A phenylalanine sits on a helix at the heart of this site, with glutamates nearby and a short strand alongside. It belongs to the target, the addiction module toxin RelE from the Parcubacteria group, and the binder is a 116-residue nanobody. Nothing here has been made or assayed, so all structures and binding effects are predictions.

Target sequence: MTLWHIEFSEEAENDVESLDKAIRKRVFNTLERLETHFDDMVPMPLGGLWKGFFKLRVGDWRIIHKVRTIENVLMIHYIDRGDKIYKRKK

Starting nanobody: QVQLVESGGGLVQPRGSLRLSCAASGFTDGIFRESWYRQAPGKEREMVSTIFRGSGRTNYSDSVKGRFTISRDNAKNTVYLHMNSLKPEDTAVYYCNALTGGGSPWGQGTQVTVSS

Predicted complex (target, then binder):
């Protein structure tokens, strides 16, 4: 029904560039599933300072994203290790 | 950073065929997906076809399904659009786009003209 499109923030673009090849491939596979199956997935919302954002897990890595419902855009904000992700600022 | 160069456009008769090429260079490991778009005179740019770098899955707009095929040659870092059964309404400038870790670059475009 709804066609969702992933976009990368400037920070996420830099994060993708910094990933090693194997982790980047796994992240991309997860993002493809998010884009194609978003309506069927259970959201994992964040709270506190990250209210309005969602996360996906890829091993030790996390993908922080925000949904722009009107544009049908899934904006990828950060891709980082789980122990570092909450040190980033939205 | 990724640069894209399209080629293969030209003048073709209706029901004819063309193959467009989009050669990528630079940080191609950072490409999430490649897409073909087209823009006819006086119209907005529209998506034609998409191919995901990881899985190789493809999508097509309804207007080209069954007539166009997108494919990728990983050794050459080149994406192709095989266009068959061409119609005058396929006349447009065709653009290649990539969603990458280094941005979302566009190629310069290649003209496809289907004359009656």
């Amino acid at each position: 029904m709804t066609l969702w499109h992933i976009e990368f923030s400037e920070e996420a673009e830099n994060d993708v560039e910094s990933l090693d090849k194997a982790i980047r491939k796994r992240v991309f596979n997860t993002l493809e599933r998010l884009e194609t199956h978003f309506d069927d997935m259970v959201p994992m919302p964040l709270g506190g300072l990250w209210k309005g954002f969602f996360k996906l897990r890829v091993g030790d890595w996390r993908i922080i994203h925000k949904v722009r419902t009107i544009e049908n855009v899934l904006m990828i904000h950060y891709i980082d290790r789980g122990d570092k992700i909450y040190k980033r600022k939205k | 950073q990724v640069q894209l160069v399209e080629s293969g456009g030209g003048l073709v008769q209706p029901r004819g065929s063309l193959r467009l090429s989009c050669a990528a260079s630079g940080f191609t490991d950072g490409i999430f997906r490649e897409s073909w778009y087209r823009q006819a005179p006086g119209k907005e740019r529209e998506m034609v076809s998409t191919i995901f770098r990881g899985s190789g899955r493809t999508n097509y707009s309804d207007s080209v399904k069954g007539r166009f095929t997108i494919s990728r040659d990983n050794a050459k870092n080149t994406v192709y659009l095989h266009m068959n059964s061409l119609k005058p309404e396929d006349t447009a400038v065709y653009y290649c786009n990539a969603l990458t870790g280094g941005g979302s670059p566009w190629g310069q475009g290649t003209q496809v003209t289907v004359s009656s």

Numbering runs sequentially along each chain and follows no antibody scheme. The target phenylalanine is F28, and binder F32 in CDR1 lies against it and against target I6, F8, L31 and E32. Binder R33 forms a salt bridge with target E35, CDR2 gathers around target E32, and L99 in CDR3 rests on the strand. Each step applies substitutions to the baseline, the best design up to that point.

## Step 1: F32W, T100S, G101R, G103A

Once this variant is considered, binding is expected to decrease relative to the baseline. The model cannot place it reliably, so its contacts are unknown. Tryptophan may be too large for the space F32 fills beside target F28, but the CDR3 substitutions, at positions that only graze the target near E13, could equally be responsible. None is kept.

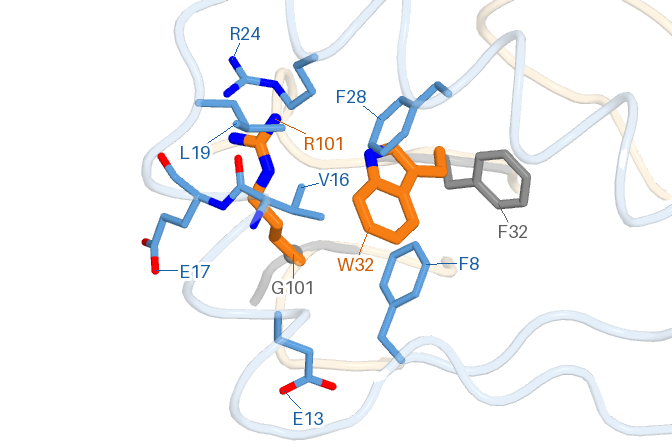
F32W and G101R laid onto the earlier pose near target F8, E13, V16 and F28, with old side chains gray, new ones orange and target residues blue. In every panel, a dashed line is a polar contact in that particular model; the text counts only contacts that most of the models share.

## Step 2: G101A

With the change to G101A, the predicted interaction is essentially undisturbed. Binder G101 only skims target F8, E13, N14 and V16, whereas the alanine methyl settles against V16. That small nonpolar contact appears to be tolerated without adding much, and the baseline keeps glycine.

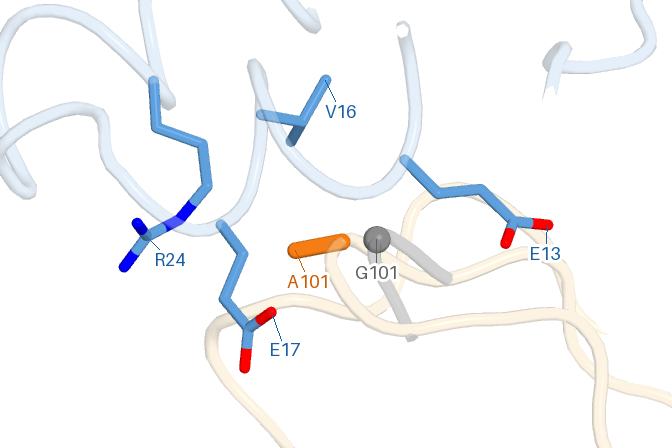
G101A beside target E13, V16, E17 and R24.

## Step 3: F52Y, G102R

Computed for F52Y with G102R: tighter binding to the target. In CDR2, Y52 keeps the ring contacts with target E32 and E35, reaches T36 and hydrogen bonds to E35. In CDR3, R102 replaces a glycine that hardly meets the target and forms a salt bridge with E17. Binder R33 also sits closer against E35.

Both substitutions give an acidic side chain a partner, which plausibly explains the gain, though their shares cannot be separated. The pair enters the baseline.

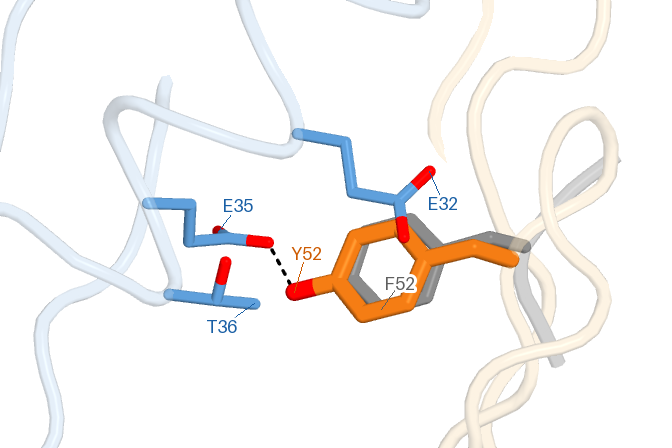
F52Y with target E32, E35 and T36.

## Step 4: D29Y, R33L, Y52W, G101P

There is reason to expect that these substitutions make binding much weaker. No dependable pose emerges. In the baseline, binder D29 pairs with target K21, while R33 and Y52 both engage target E35. Leucine cannot form the salt bridge, tryptophan lacks the hydroxyl, and proline constrains the CDR3 backbone. Losing the partners of E35 is a plausible cause, but it is not isolated. The baseline stands.

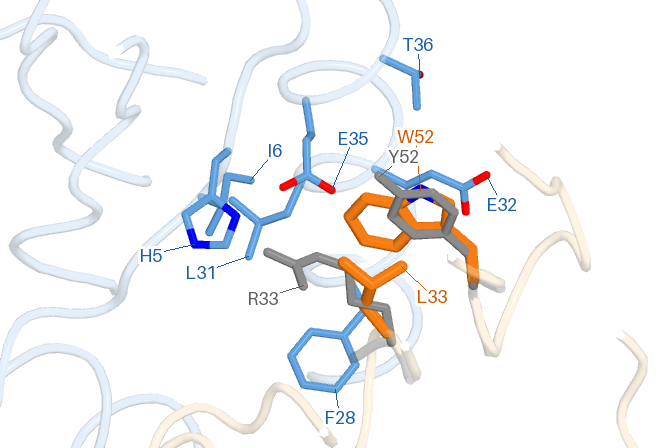
Y52W and R33L laid onto the earlier pose near target I6, E32, E35 and T36.

## Step 5: F32Y

With F32Y in place, the binder is predicted to underperform the baseline. The ring still lies against target I6, F28, L31 and E32, and the tyrosine adds hydrogen bonds to E35 and to the backbone of L31 and E32. These contacts do not explain the loss. Burying a hydroxyl means stripping away its water, a cost that new hydrogen bonds may not repay in this setting. F32 stays.

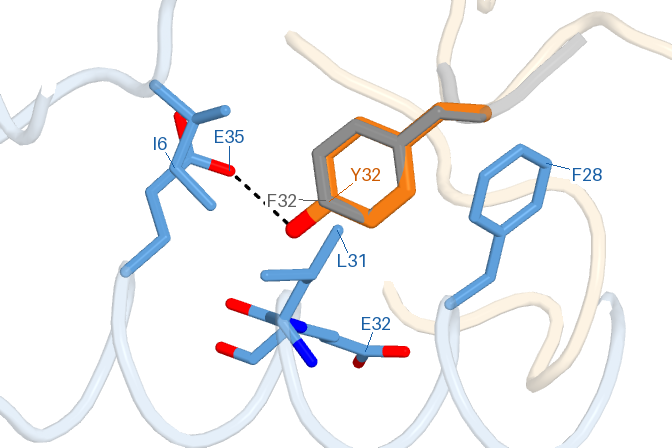
F32Y among target I6, F28, L31, E32 and E35.

## Step 6: G30Y, I31Y, F32R, S55R

Predicted binding after these substitutions: sharply reduced. The complex is too uncertain to read contacts from. Binder G30 and I31, which only brush target F28, become bulky, and the hydrogen bond from binder S55 to target E32 is put at risk. F32R also brings a charge to a largely nonpolar patch, a likely problem, although any of the changes could contribute. All are dropped.

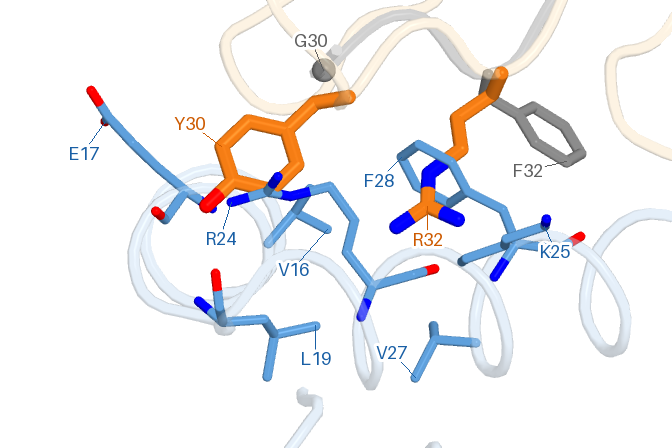
F32R and G30Y laid onto the earlier pose near target E17, R24, K25 and F28.

## Step 7: T100S

Once the T100S variant is considered, binding is expected to increase greatly relative to the baseline. Threonine and serine both make only glancing contact with target F8 and E13, and binder R33 loses some packing against target E35, so the contacts leave the gain unexplained. Removing a branch near the backbone might let CDR3 settle more easily in this design. S100 is carried forward.

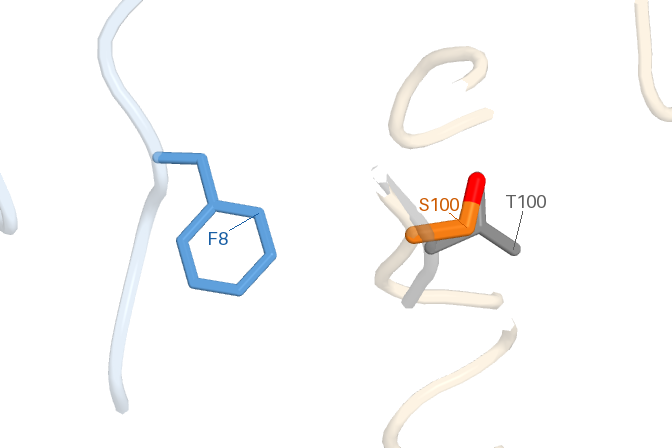
T100S next to target F8.

## Step 8: D29S, F32N, R57K, L99R

Due to these substitutions, the predicted interaction is severely undermined. The variant has no trustworthy placement. Binder D29 and R57 are marginal contacts in this baseline, but F32 and L99 together cover target I6, F8, F28 and L31. Making both polar probably leaves that hydrophobic surface without a match, though the effects are confounded. The baseline is retained.

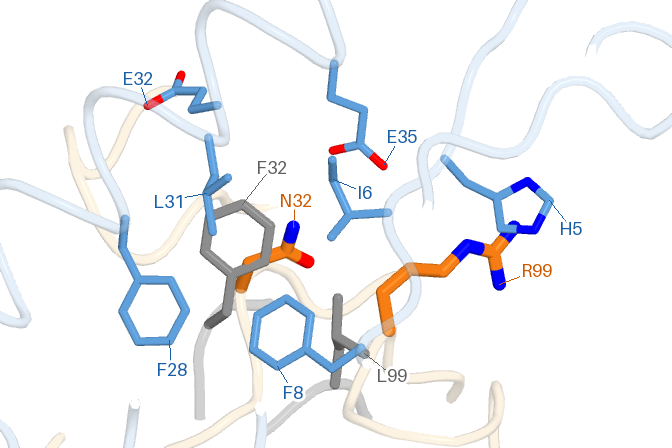
F32N and L99R with target I6, F8, F28 and L31.

## Step 9: L99F

Computed for L99F: much weaker binding to the target. Binder L99 lies across target I6 and F8 on the strand, and phenylalanine keeps these contacts while extending to E7. No lost contact accounts for the drop. The position may need the shape of leucine, with a larger, rigid ring fitting poorly despite being hydrophobic. L99 remains.

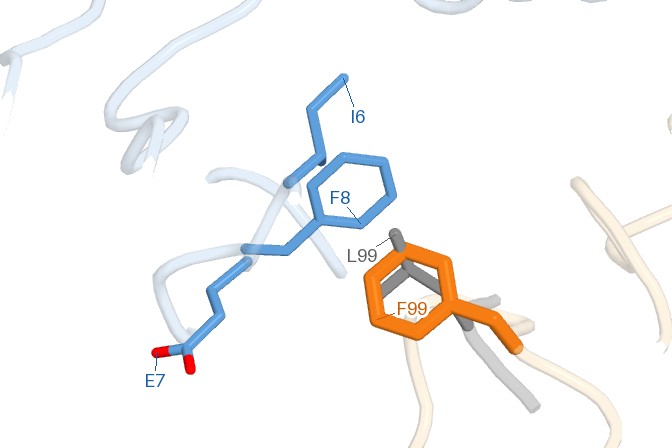
L99F against target I6, E7 and F8.

## Step 10: G30L

There is reason to expect that G30L makes binding stronger. Binder G30 in CDR1 is barely within reach of target R24 and F28, whereas leucine nestles against E17 and R24. Charged side chains have nonpolar stems, and covering these is a likely source of the gain. Binder R33 also recovers its packing against target E35. L30 joins the baseline.

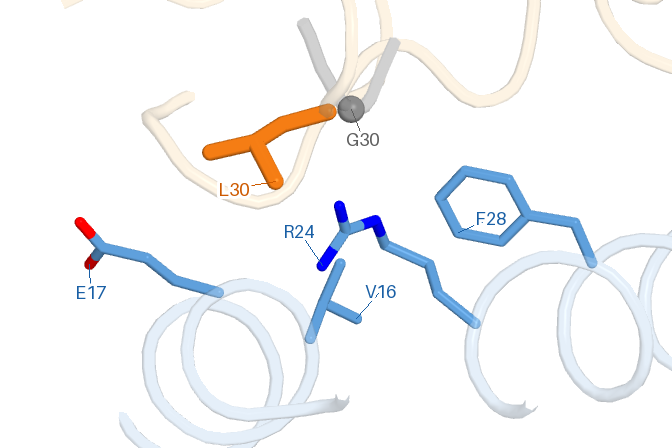
G30L near target V16, E17, R24 and F28.

## Step 11: F32Y, E34V, G54V, R57G

With these substitutions in place, the binder is predicted to outperform the baseline. Binder V54 creates new packing against target K25 and F28, where glycine had no lasting contact. Y32 makes the hydrogen bonds seen in step 5 and now also meets target F8. R57G gives up a salt bridge with target E32, and binder position 34 stays clear of the target.

The extra cover on F28 is an attractive explanation, but no substitution is isolated. F32Y was unfavorable alone, so it may be a passenger or may suit the altered surroundings. All four are carried forward.

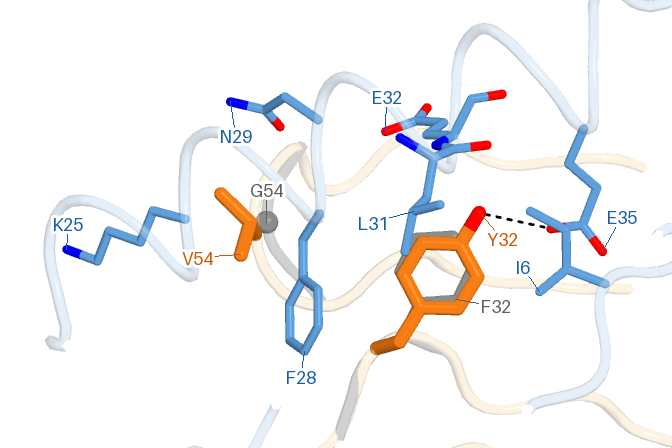
F32Y and G54V around target I6, K25, F28, L31, E32 and E35.

## Step 12: Y32F, V34M, R53W, S100T

Binding to the target after these substitutions: about unchanged, by prediction. Binder F32 loses the tyrosine hydrogen bonds but preserves the ring contacts. Binder positions 34 and 53 have no consistent contact before or after, and T100 grazes target F8 and E13 as serine does.

The tie is notable because it reverses the substitution of step 7. Either the benefit of serine depends on context or another change offsets its loss. The baseline is unchanged.

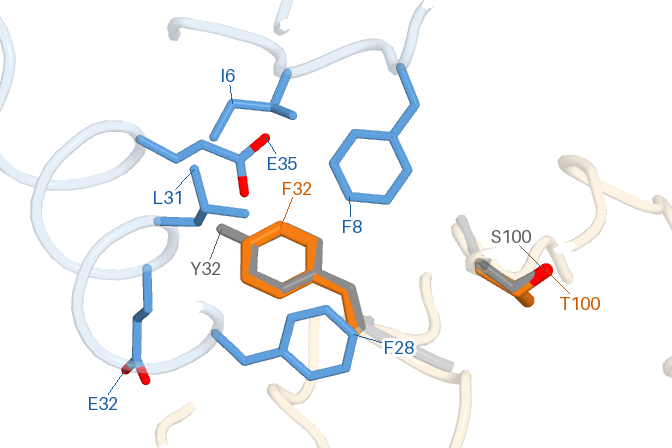
Y32F and S100T with target I6, F8, F28, L31 and E35.

## Step 13: R33W, Y52E

Once this variant is considered, binding is expected to fall far below the baseline. Binder W33 keeps the hydrogen bond to the backbone of target I6 and leans on H5, but the salt bridge with E35 is gone. Binder E52 loses the hydrogen bond to E35 and brings a negative charge close to target E32 and E35. Repulsion in place of pairing probably outweighs the added packing of binder S55 on E32. Neither substitution is kept.

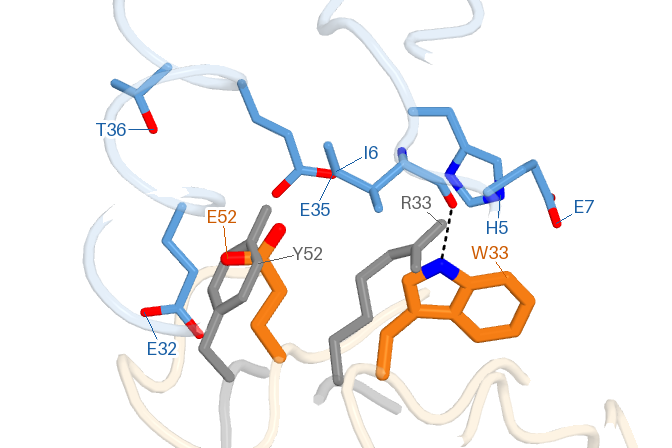
Y52E and R33W near target H5, I6, E32 and E35.

## Step 14: D29Y

The modelled interaction is largely undisturbed by D29Y. Binder D29 forms a salt bridge with target K21, and tyrosine trades it for contact with R24. The two seem to be of similar value, which suggests that this substitution alone does not account for step 4. The baseline keeps D29.

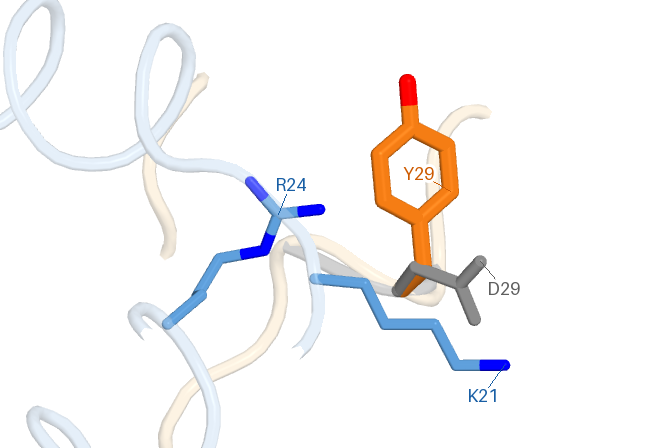
D29Y beside target K21 and R24.

## Step 15: S100V, S104Y

Computed for S100V with S104Y: far weaker binding. Binder V100 only skims target F8. Binder Y104 reaches the strand, lying against target E7 and hydrogen bonding to the backbone of I6, and R102 gains a hydrogen bond to target N14. Meanwhile, binder R33 loses its own bond to I6, and Y32 loses contact with F8.

The new tyrosine may displace better interactions, although valine could also disturb the loop. Both are discarded.

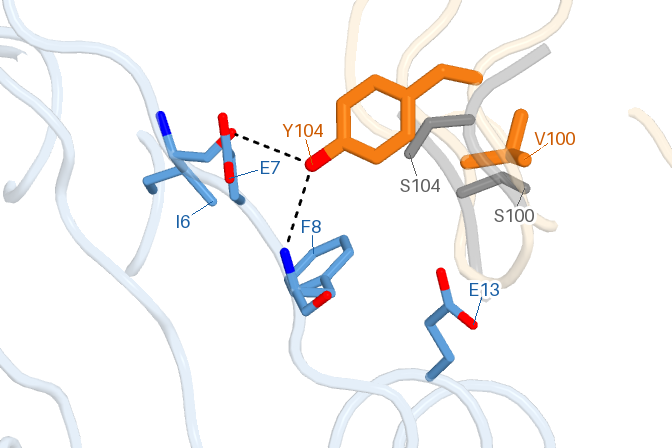
S104Y and S100V along target I6, E7, F8 and E13.

## Step 16: S104K

There is reason to expect that S104K makes binding neither stronger nor weaker. Binder S104 has just a fleeting contact with target E13, while lysine forms a salt bridge with E7. Binder R33 loses some packing against target E35. The new ion pair may be too exposed to add much, or that loss may cancel it. S104 stays.

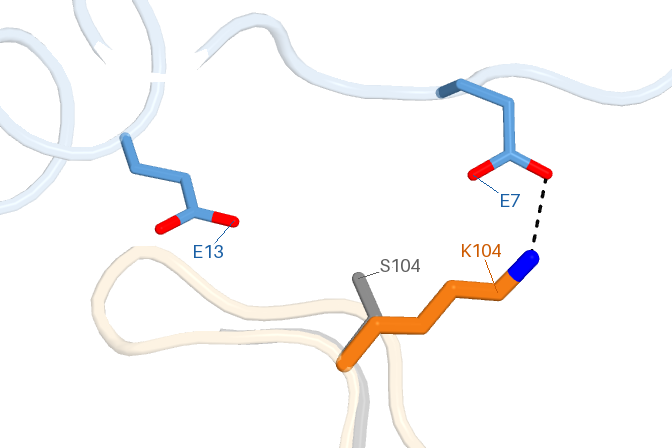
S104K with target E7 and E13.

## Step 17: R33V, Y52R, G57A, R102Y

With these substitutions in place, the binder is predicted to underperform the baseline by a wide margin. Binder V33 no longer engages target I6 or E35. Binder R52 takes over the salt bridge to E35 but does not reach T36, and Y102 touches target E17 without pairing with its charge. Binder A57 makes no lasting contact, and V54 slips off target K25. Supplying a positive charge from position 52 apparently cannot make up for the combined losses, and the baseline holds.

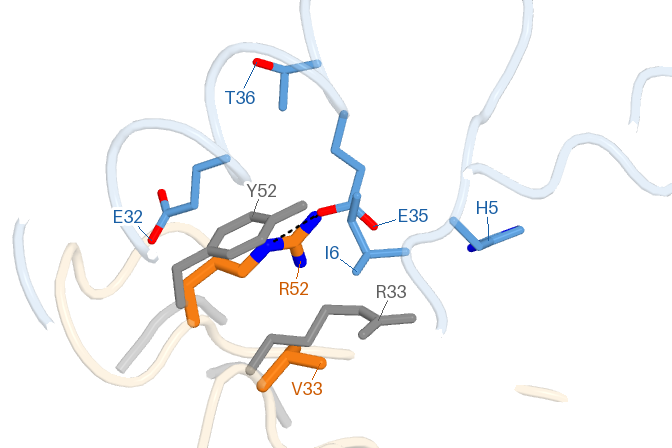
Y52R and R33V near target I6, E32, E35 and T36.

## What the target wants

The best design is that of step 11, predicted to bind far better than the start. It has a confidently modelled interface and carries G30L, F32Y, E34V, F52Y, G54V, R57G, T100S and G102R.

Final nanobody: QVQLVESGGGLVQPRGSLRLSCAASGFTDLIYRVSWYRQAPGKEREMVSTIYRVSGGTNYSDSVKGRFTISRDNAKNTVYLHMNSLKPEDTAVYYCNALSGRGSPWGQGTQVTVSS

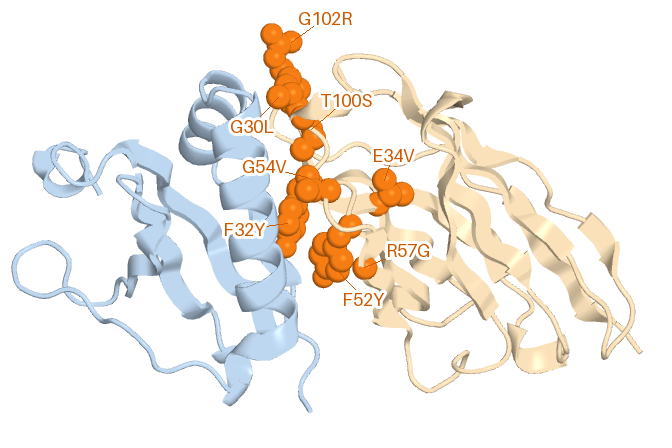
The final complex, with the target pale blue, the binder pale orange and side chains that differ from the start as orange spheres.

The predictions favor a closely fitted hydrophobic center. Binder position 32 holds phenylalanine or tyrosine against target I6, F8, F28 and L31, with no demonstrated advantage for the hydroxyl. Leucine suits position 99 on the strand and position 30 against target E17 and R24, while valine at 54 adds cover on K25 and F28.

Around this center, the favored designs pair the target's glutamates: binder R33 and Y52 with E35, S55 with E32, and R102 with E17. R33 also bonds to the I6 backbone, and every variant replacing it fares much worse, though always alongside other substitutions. Serine is the preferred choice at 100, for unclear reasons. Tyrosine at 29, alanine at 101 and lysine at 104 are about neutral.

The predictions argue against phenylalanine at 99 and, from combined substitutions only, against tryptophan, arginine or asparagine at 32, arginine at 99, a negative charge at 52, and valine at 100 paired with tyrosine at 104. Added contacts alone are a poor guide on this surface, where the favored designs fill gaps while keeping the hydrophobic center and the partners of E35 intact.